Substitutions in a minibinder against a bacterial dehydrogenase domain

The surface covered by the binder consisted of exposed strand edges, an N-terminal helix and neighboring loops on a bacterial 3-hydroxyacyl-CoA dehydrogenase NAD-binding domain-containing protein. All structures and outcomes here were computed, and none was measured in a laboratory.

Target sequence: GSQIAMQNAFFGFNVTIFDKEPEKVKERIAKLMPIYAKFYDKSPAQAQVITDAIRYVTDLGEAVAQADLVIEALPEVLDIKNEFYKALAKVAPSHTIFASNSSTLIPSQMVEATGRPDKFLALHFANRIWVNNTAEVMGSAHT

Starting binder, 74 residues: GLVIALTFKAKRDPKDPSWVTVTADNGKSFRAKVEILEKPKKDGDILRARATLEDDYKQTSVQPHPAGAAFLAQ

Computed backbone of the complex, before any changes:
Amino acid sequence: GSQIAMQNAFFGFNVTIFDKEPEKVKERIAKLMPIYAKFYDKSPAQAQVITDAIRYVTDLGEAVAQADLVIEALPEVLDIKNEFYKALAKVAPSHTIFASNSSTLIPSQMVEATGRPDKFLALHFANRIWVNNTAEVMGSAHT
Amino acid sequence: GLVIALTFKAKRDPKDPSWVTVTADNGKSFRAKVEILEKPKKDGDILRARATLEDDYKQTSVQPHPAGAAFLAQ
């Protein structure tokens, strides 16, 4: 999850992270910063500005109020993910696309909980995706 | 576990709808081609697609997934 956040932040997206333990996430992000600075050819000062711009929010509705895409990287437990999607569906704008970063669960197992079958999908990374320019995206029959 | 929220603009190319342009909040953009790999045969089956960046990953410094998501949601 933290790698996804850093990749998007370094490209130029405004990144908001929702997590109940934001200090642990900040620690992981701080450890990743030198790696992403080198990979994206940023000075330490530039990388710090990018990293510091990441927002950490503990209220779900606040985190997703303006979101176009929400990427979920919670534990690979169906009940945990479905409880989250039910809560997310109540607070996210109707246009928001939901994406699961799951390698083992398929979209049909979660789509009902999202309440938006045409705006839900799973993301699947090919091996060494950060050196390849291709990714697989999976949706349900409704997508 | 982590949940990430993003804002961006995305549009399919009007001349070739298999292409999607994504524009990030800082105004930078990238293009990705989306290919349907597997269409569902019945309700509950998976629709699979592949999103491929127009340019080399390092040149764009981005994952192609937002383009794939936007394509499939339209």

The binder's first strand ran between target residues T16 to F18 and D68 to A73, and its fifth strand paired with target N133 to G139. Its middle strands lay against target F11 to N14, and its helix reached target L69, I97 and L123. Each variant was made from the running best, initially the starting design, and compared with it. Position numbers in substitutions refer to the binder.

Changing L to M at position 2, D to S at 25 and A to V at 69 gave a poorer predicted binder. In the first strand, M2 exchanged target D19 for S2. Loop residue S25 kept its hold on target N14, while helix residue V69 moved from target L121 to L69. Elsewhere, binder Q63 lost its hydrogen bond to target Q7, but no single cause was evident. The starting design remained the running best.

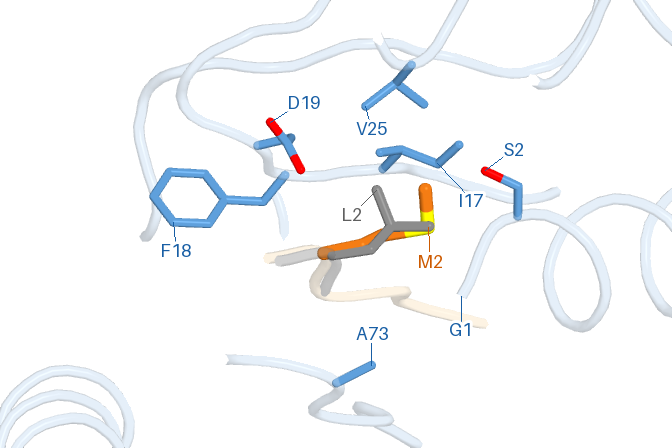
L to M at position 2 near target G1, S2, I17 and V25, with the old side chain gray, the new one orange and target residues blue. These views use one predicted model apiece and draw its polar contacts as dashes; the text goes by what most predictions agree on, which may be fewer bonds.

The variant with D to Q at position 25, G to A at 44 and L to F at 53 was also a poorer predicted binder. Binder Q25 lacked the aspartate's hydrogen bond to the target N14 backbone, loop residue A44 only grazed target I106, and F53 in the fifth strand lost a hydrogen bond to target N133. Weaker polar anchoring may have contributed, and the variant was dropped.

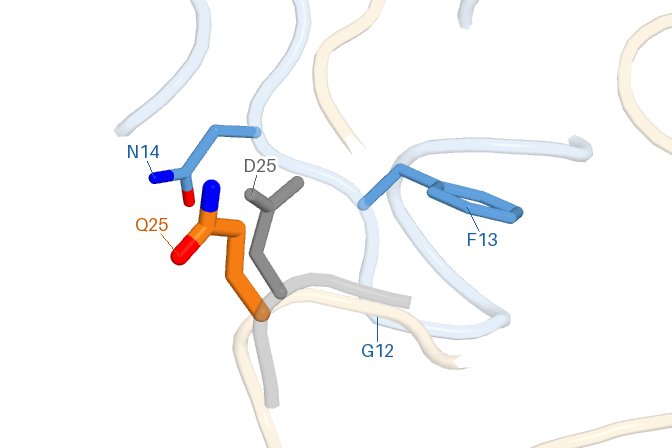
D to Q at position 25, with target G12, F13 and N14.

Substituting L to F at position 2, F to Y at 8 and A to L at 24 produced a poorer predicted binder, which was not kept. Binder F2 reached target S2 and A5 but left D19, and loop residue Y8 reproduced the old contacts. In the third strand, L24 lost target F11, while nearby binder N26 lost its backbone bond to target G12. The larger leucine may have crowded this turn.

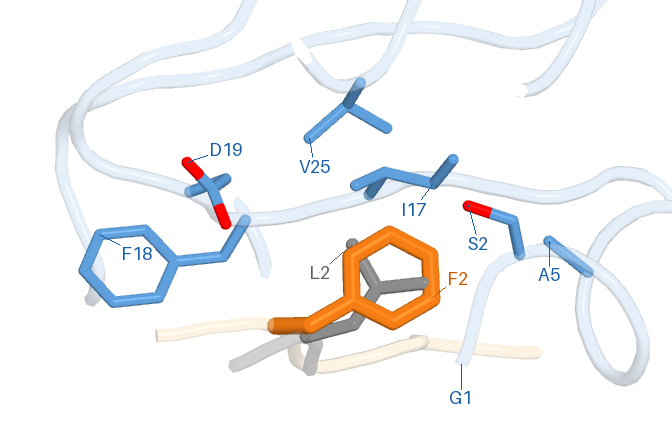
L to F at position 2, with target G1, S2, A5, I17 and V25.

With F to L at position 8, F to Y at 30 and Q to N at 59, the design was a better predicted binder. Binder L8 retained the contacts with target F13, D68 and L69. In the fourth strand, Y30 kept its ring against target F11 and F13 and added a hydrogen bond to the F11 backbone, which a hydroxyl makes possible. Loop residue N59 bonded to target Q7 and touched F11, where glutamine had made no lasting contact. These additions plausibly helped, and all three substitutions entered the running best.

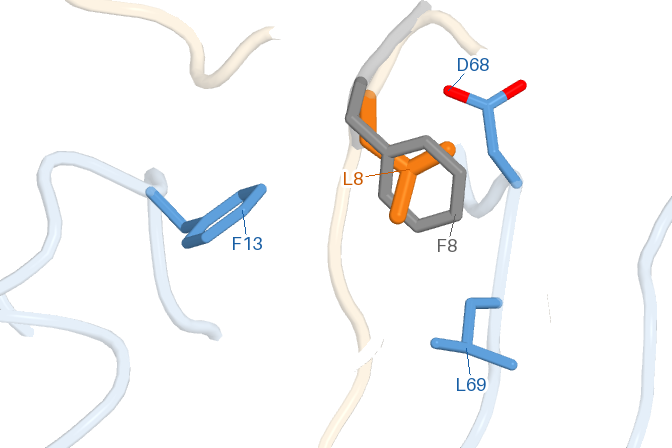
F to L at position 8, with target F13, D68 and L69.

N to Y at position 26 together with A to W at 70 made a much poorer predicted binder. Loop residue Y26 kept target G12 and gained a hydrogen bond to N14, while W70 in the helix, like the alanine, only brushed target I97. Binder K58 let go of target F39. The contacts did little to explain so large a decline, and both substitutions were discarded.

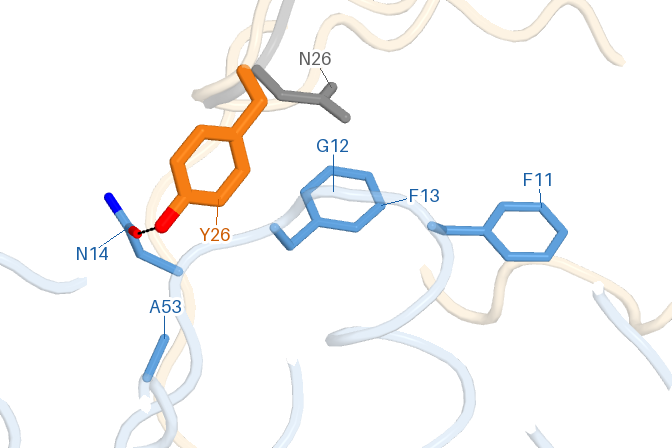
N to Y at position 26, with target F11, G12, F13 and N14.

A variant carrying D to E at position 25, R to K at 48 and L to R at 53 was a much poorer predicted binder and was rejected. Binder E25 still bonded to target N14 but lost the backbone bond to G12. In the fifth strand, K48 touched target M138 without arginine's salt bridge to E136, and R53 shifted its packing from target N133 to F11. Conserving charge had not conserved the interactions, perhaps because side-chain shape also mattered.

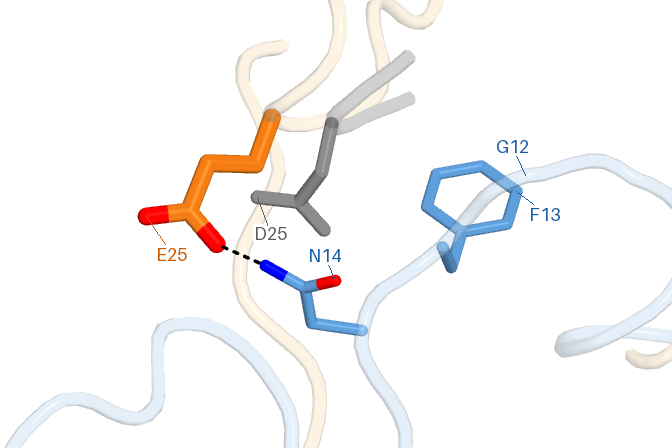
D to E at position 25, with target G12, F13 and N14.

Replacing I to M at position 4, D to Q at 25 and Q to T at 63 yielded a poorer predicted binder. First-strand M4 added packing against target I71, but binder Q25 lost its hydrogen bonds to target G12 and N14. In the helix, T63 touched target Q7 and F11 without the glutamine's bonds to Q3 and I4. The polar losses may have outweighed the added packing, and the running best stood.

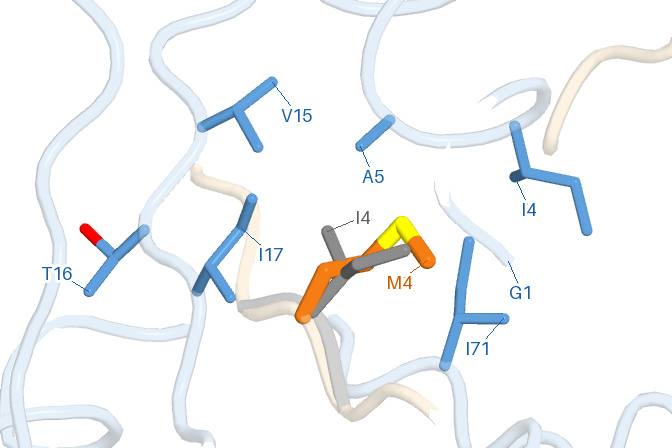
I to M at position 4, with target G1, I4, A5 and I71.

L to I at position 53 and Q to L at 63 likewise gave a poorer predicted binder, which was set aside. Binder I53 no longer paired its backbone with target N133. Binder L63, whose side chain cannot form hydrogen bonds, made only faint contact with target I4 and F125. Either loss could have accounted for the result.

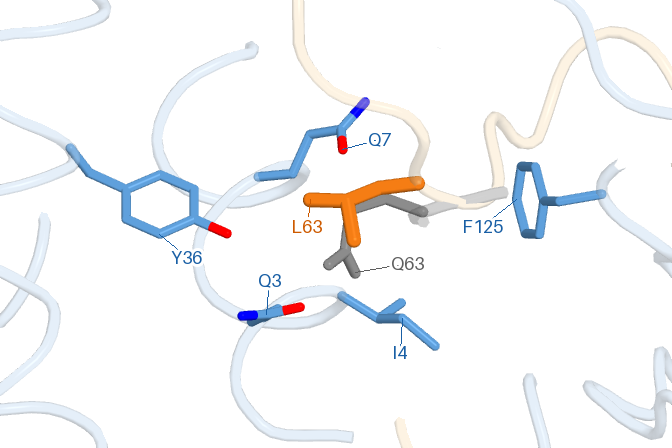
Q to L at position 63, with target Q3, I4, Q7 and F125.

The combination of A to P at position 5 and G to D at 68 was a much poorer predicted binder. It could not be placed reliably on the target and was abandoned. Binder A5 had paired its backbone with target T16, and helix residue G68 had lain close to target V137. Proline lacks the amide hydrogen used in strand pairing, and aspartate would bring charge near a nonpolar surface, so either substitution was a plausible cause.

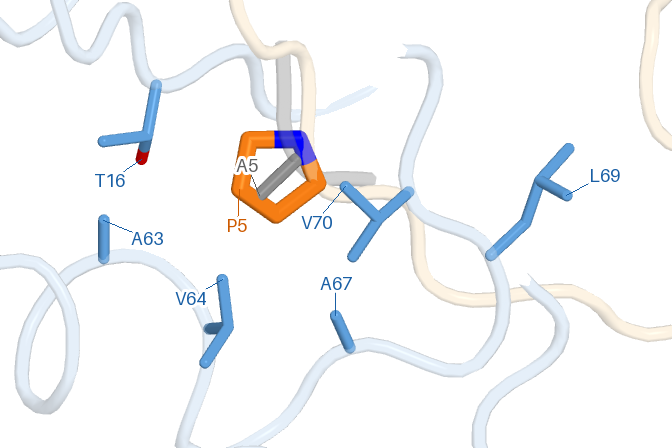
A to P at position 5, with target T16, A63, V64 and V70.

Changing K to M at position 28, R to H at 50 and T to Y at 52 resulted in a much poorer predicted binder. Fourth-strand M28 remained marginal to target F11. In the fifth strand, H50 lost target T134, and Y52 lost the threonine's light contact with target N133 and T134. The binder shifted, and its R48 no longer bridged to target E136, suggesting that the rings fitted this strand badly. None was retained.

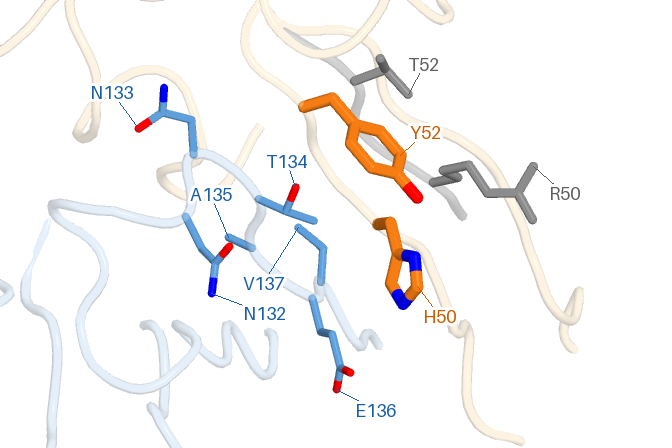
R to H at position 50 and T to Y at 52, with target N132 to V137.

A to L at position 49 with Y to L at 57 gave a much poorer predicted binder. Fifth-strand L49 kept the backbone bond to target V137 but gained nothing from its bulk. Loop residue L57 lost the tyrosine's light contacts with target F11 and Y40, and binder K58 released target F39 and Y40. These changes hardly explained the size of the decline. The running best was unchanged.

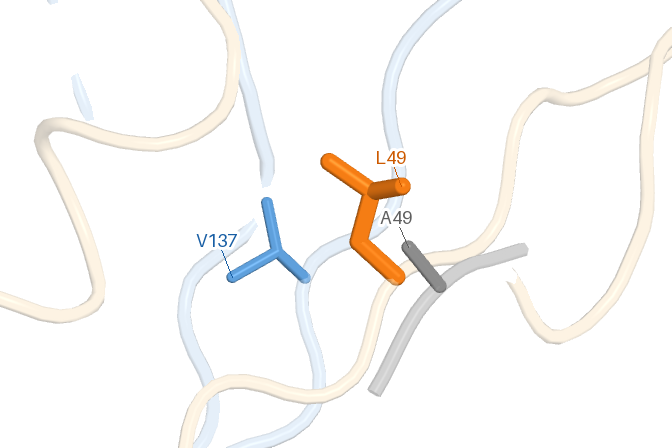
A to L at position 49, with target V137.

Substituting I to T at position 46, H to A at 65 and P to I at 66 gave a better predicted binder. Loop residue T46 gave up target M138 and only skimmed G139. In the helix, A65 lay against target L123 and F125, whereas histidine had touched F11, and I66 met target L69 and I71 in place of F13. Nonpolar side chains probably suited this hydrophobic patch, and removing proline may have steadied the helix. All three were carried forward.

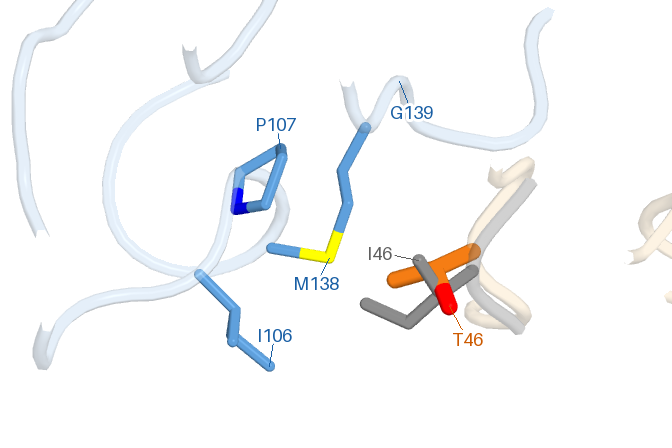
I to T at position 46, with target I106, P107, M138 and G139.

The variant with T to S at position 60 and P to A at 64 was a better predicted binder and became the running best. Just before the helix, S60 hydrogen-bonded to the target N132 backbone through both its backbone and its hydroxyl, where threonine had made only slight contact. Helix residue A64 left target N133 but kept T134 and A135, and binder Q63 bonded to target Q7. The two changes may have seated the start of the helix more favorably.

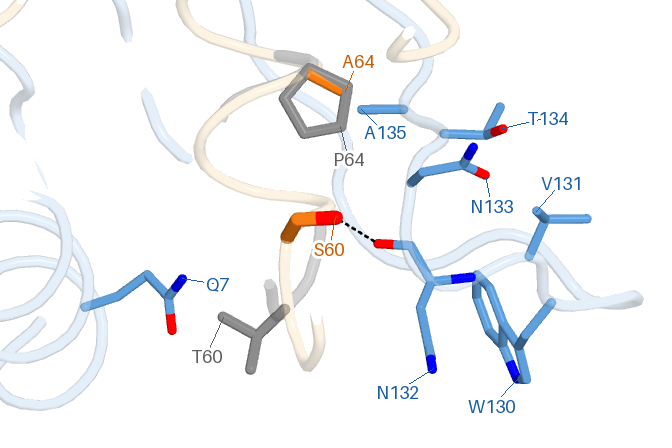
T to S at position 60 and P to A at 64, with target Q7 and N132 to A135.

I to K at position 4, D to F at 25 and L to Y at 47 produced a poorer predicted binder that was not kept. Binder K4 retained the old contacts and touched target I71, but placed a charge among nonpolar side chains. Binder F25 lost the hydrogen bonds to target G12 and N14, while fifth-strand Y47 met target G139 as before. Binder S60 also lost its backbone pairing with target N132, leaving several possible causes.

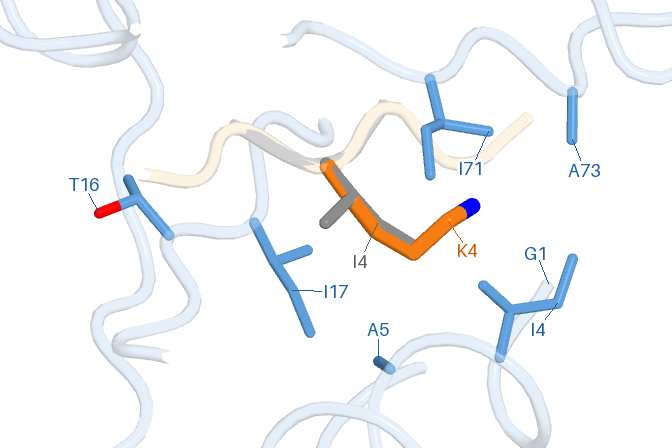
I to K at position 4, with target G1, I4, A5 and I71.

With A to S at position 24 and Y to N at 57, the design was an about equally good predicted binder, so the running best stayed. Binder S24 bonded to the target G12 backbone, while N57 lost target F11. Binder N26 gained hydrogen bonds to target G12 and N14 as binder D25 lost its own, which suggested compensation within the loop.

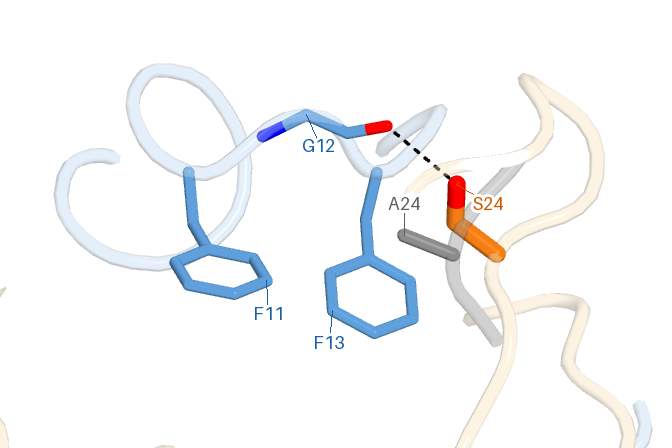
A to S at position 24, with target F11, G12 and F13.

Changing A to L at position 5, Y to M at 57 and S to V at 61 made neither a clearly better nor a clearly poorer predicted binder. Binder L5 kept its backbone bond to target T16 and reached a pocket including F18, V64 and V70. Binder M57 preserved the contact with target F11, and helix residue V61 added target F125 and A135. The extra packing brought no evident net gain and was not adopted.

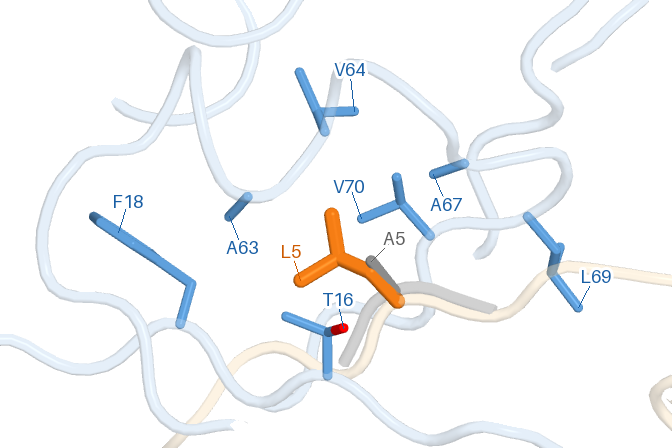
A to L at position 5, with target T16, F18, A63, V64, A67 and V70.

G to V at position 1, A to F at 69 and A to V at 73 gave a comparable predicted binder. Terminal V1 formed a backbone bond to target D19. In the helix, F69 expanded alanine's light contacts into broad packing around target L121, L123 and V137, while V73 kept target I97 but lost a backbone bond to K119. Binder L2 and V3 lost target V25 and L74, respectively, possibly offsetting the gains. The running best was retained.

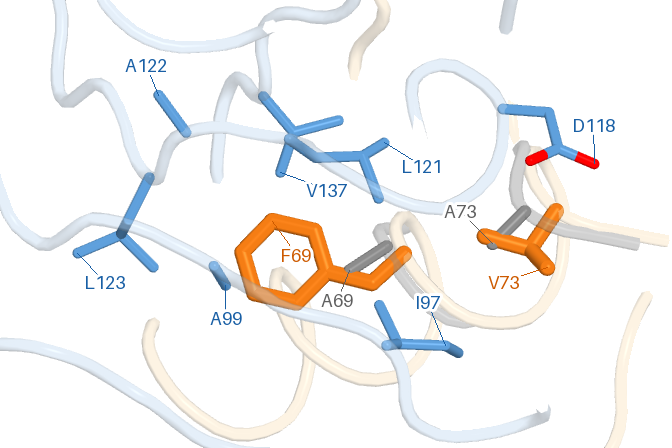
A to F at position 69 and A to V at 73, with target I97, L121, L123 and V137.

The best design overall carried L8, Y30, T46, N59, S60, A64, A65 and I66. It was a much better predicted binder than the start, with a confidently modelled interface, although no substitution had been tested alone.

Final binder: GLVIALTLKAKRDPKDPSWVTVTADNGKSYRAKVEILEKPKKDGDTLRARATLEDDYKNSSVQAAIAGAAFLAQ

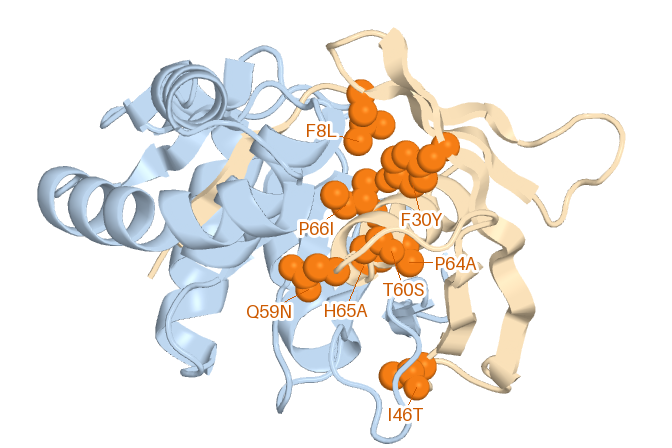
The final complex, with the target pale blue, the binder pale orange and side chains differing from the start as orange spheres.

The predictions favored an interface built on backbone pairing by binder positions 2 to 6 and 47 to 53, with aliphatic side chains in the first strand, A49 and L53 in the fifth, and arginines at 48 and 50 facing target E136. Around target F11 to N14, they favored L8, a small residue at 24, D25, N26 and Y30. Short polar residues at 59 and 60 and glutamine at 63 suited target Q7, N8 and N132, while alanines at 64 and 65 and isoleucine at 66 suited the largely nonpolar surface under the helix. Position 57 accepted several side chains, and added bulk at 5, 61 and 69 was tolerated without net benefit. The changes to avoid, each judged only in combination, were proline at 5, aspartate at 68, bulky replacements at 26, 49, 50, 52 and 70, and loss of binder D25, R48, L53 or Q63.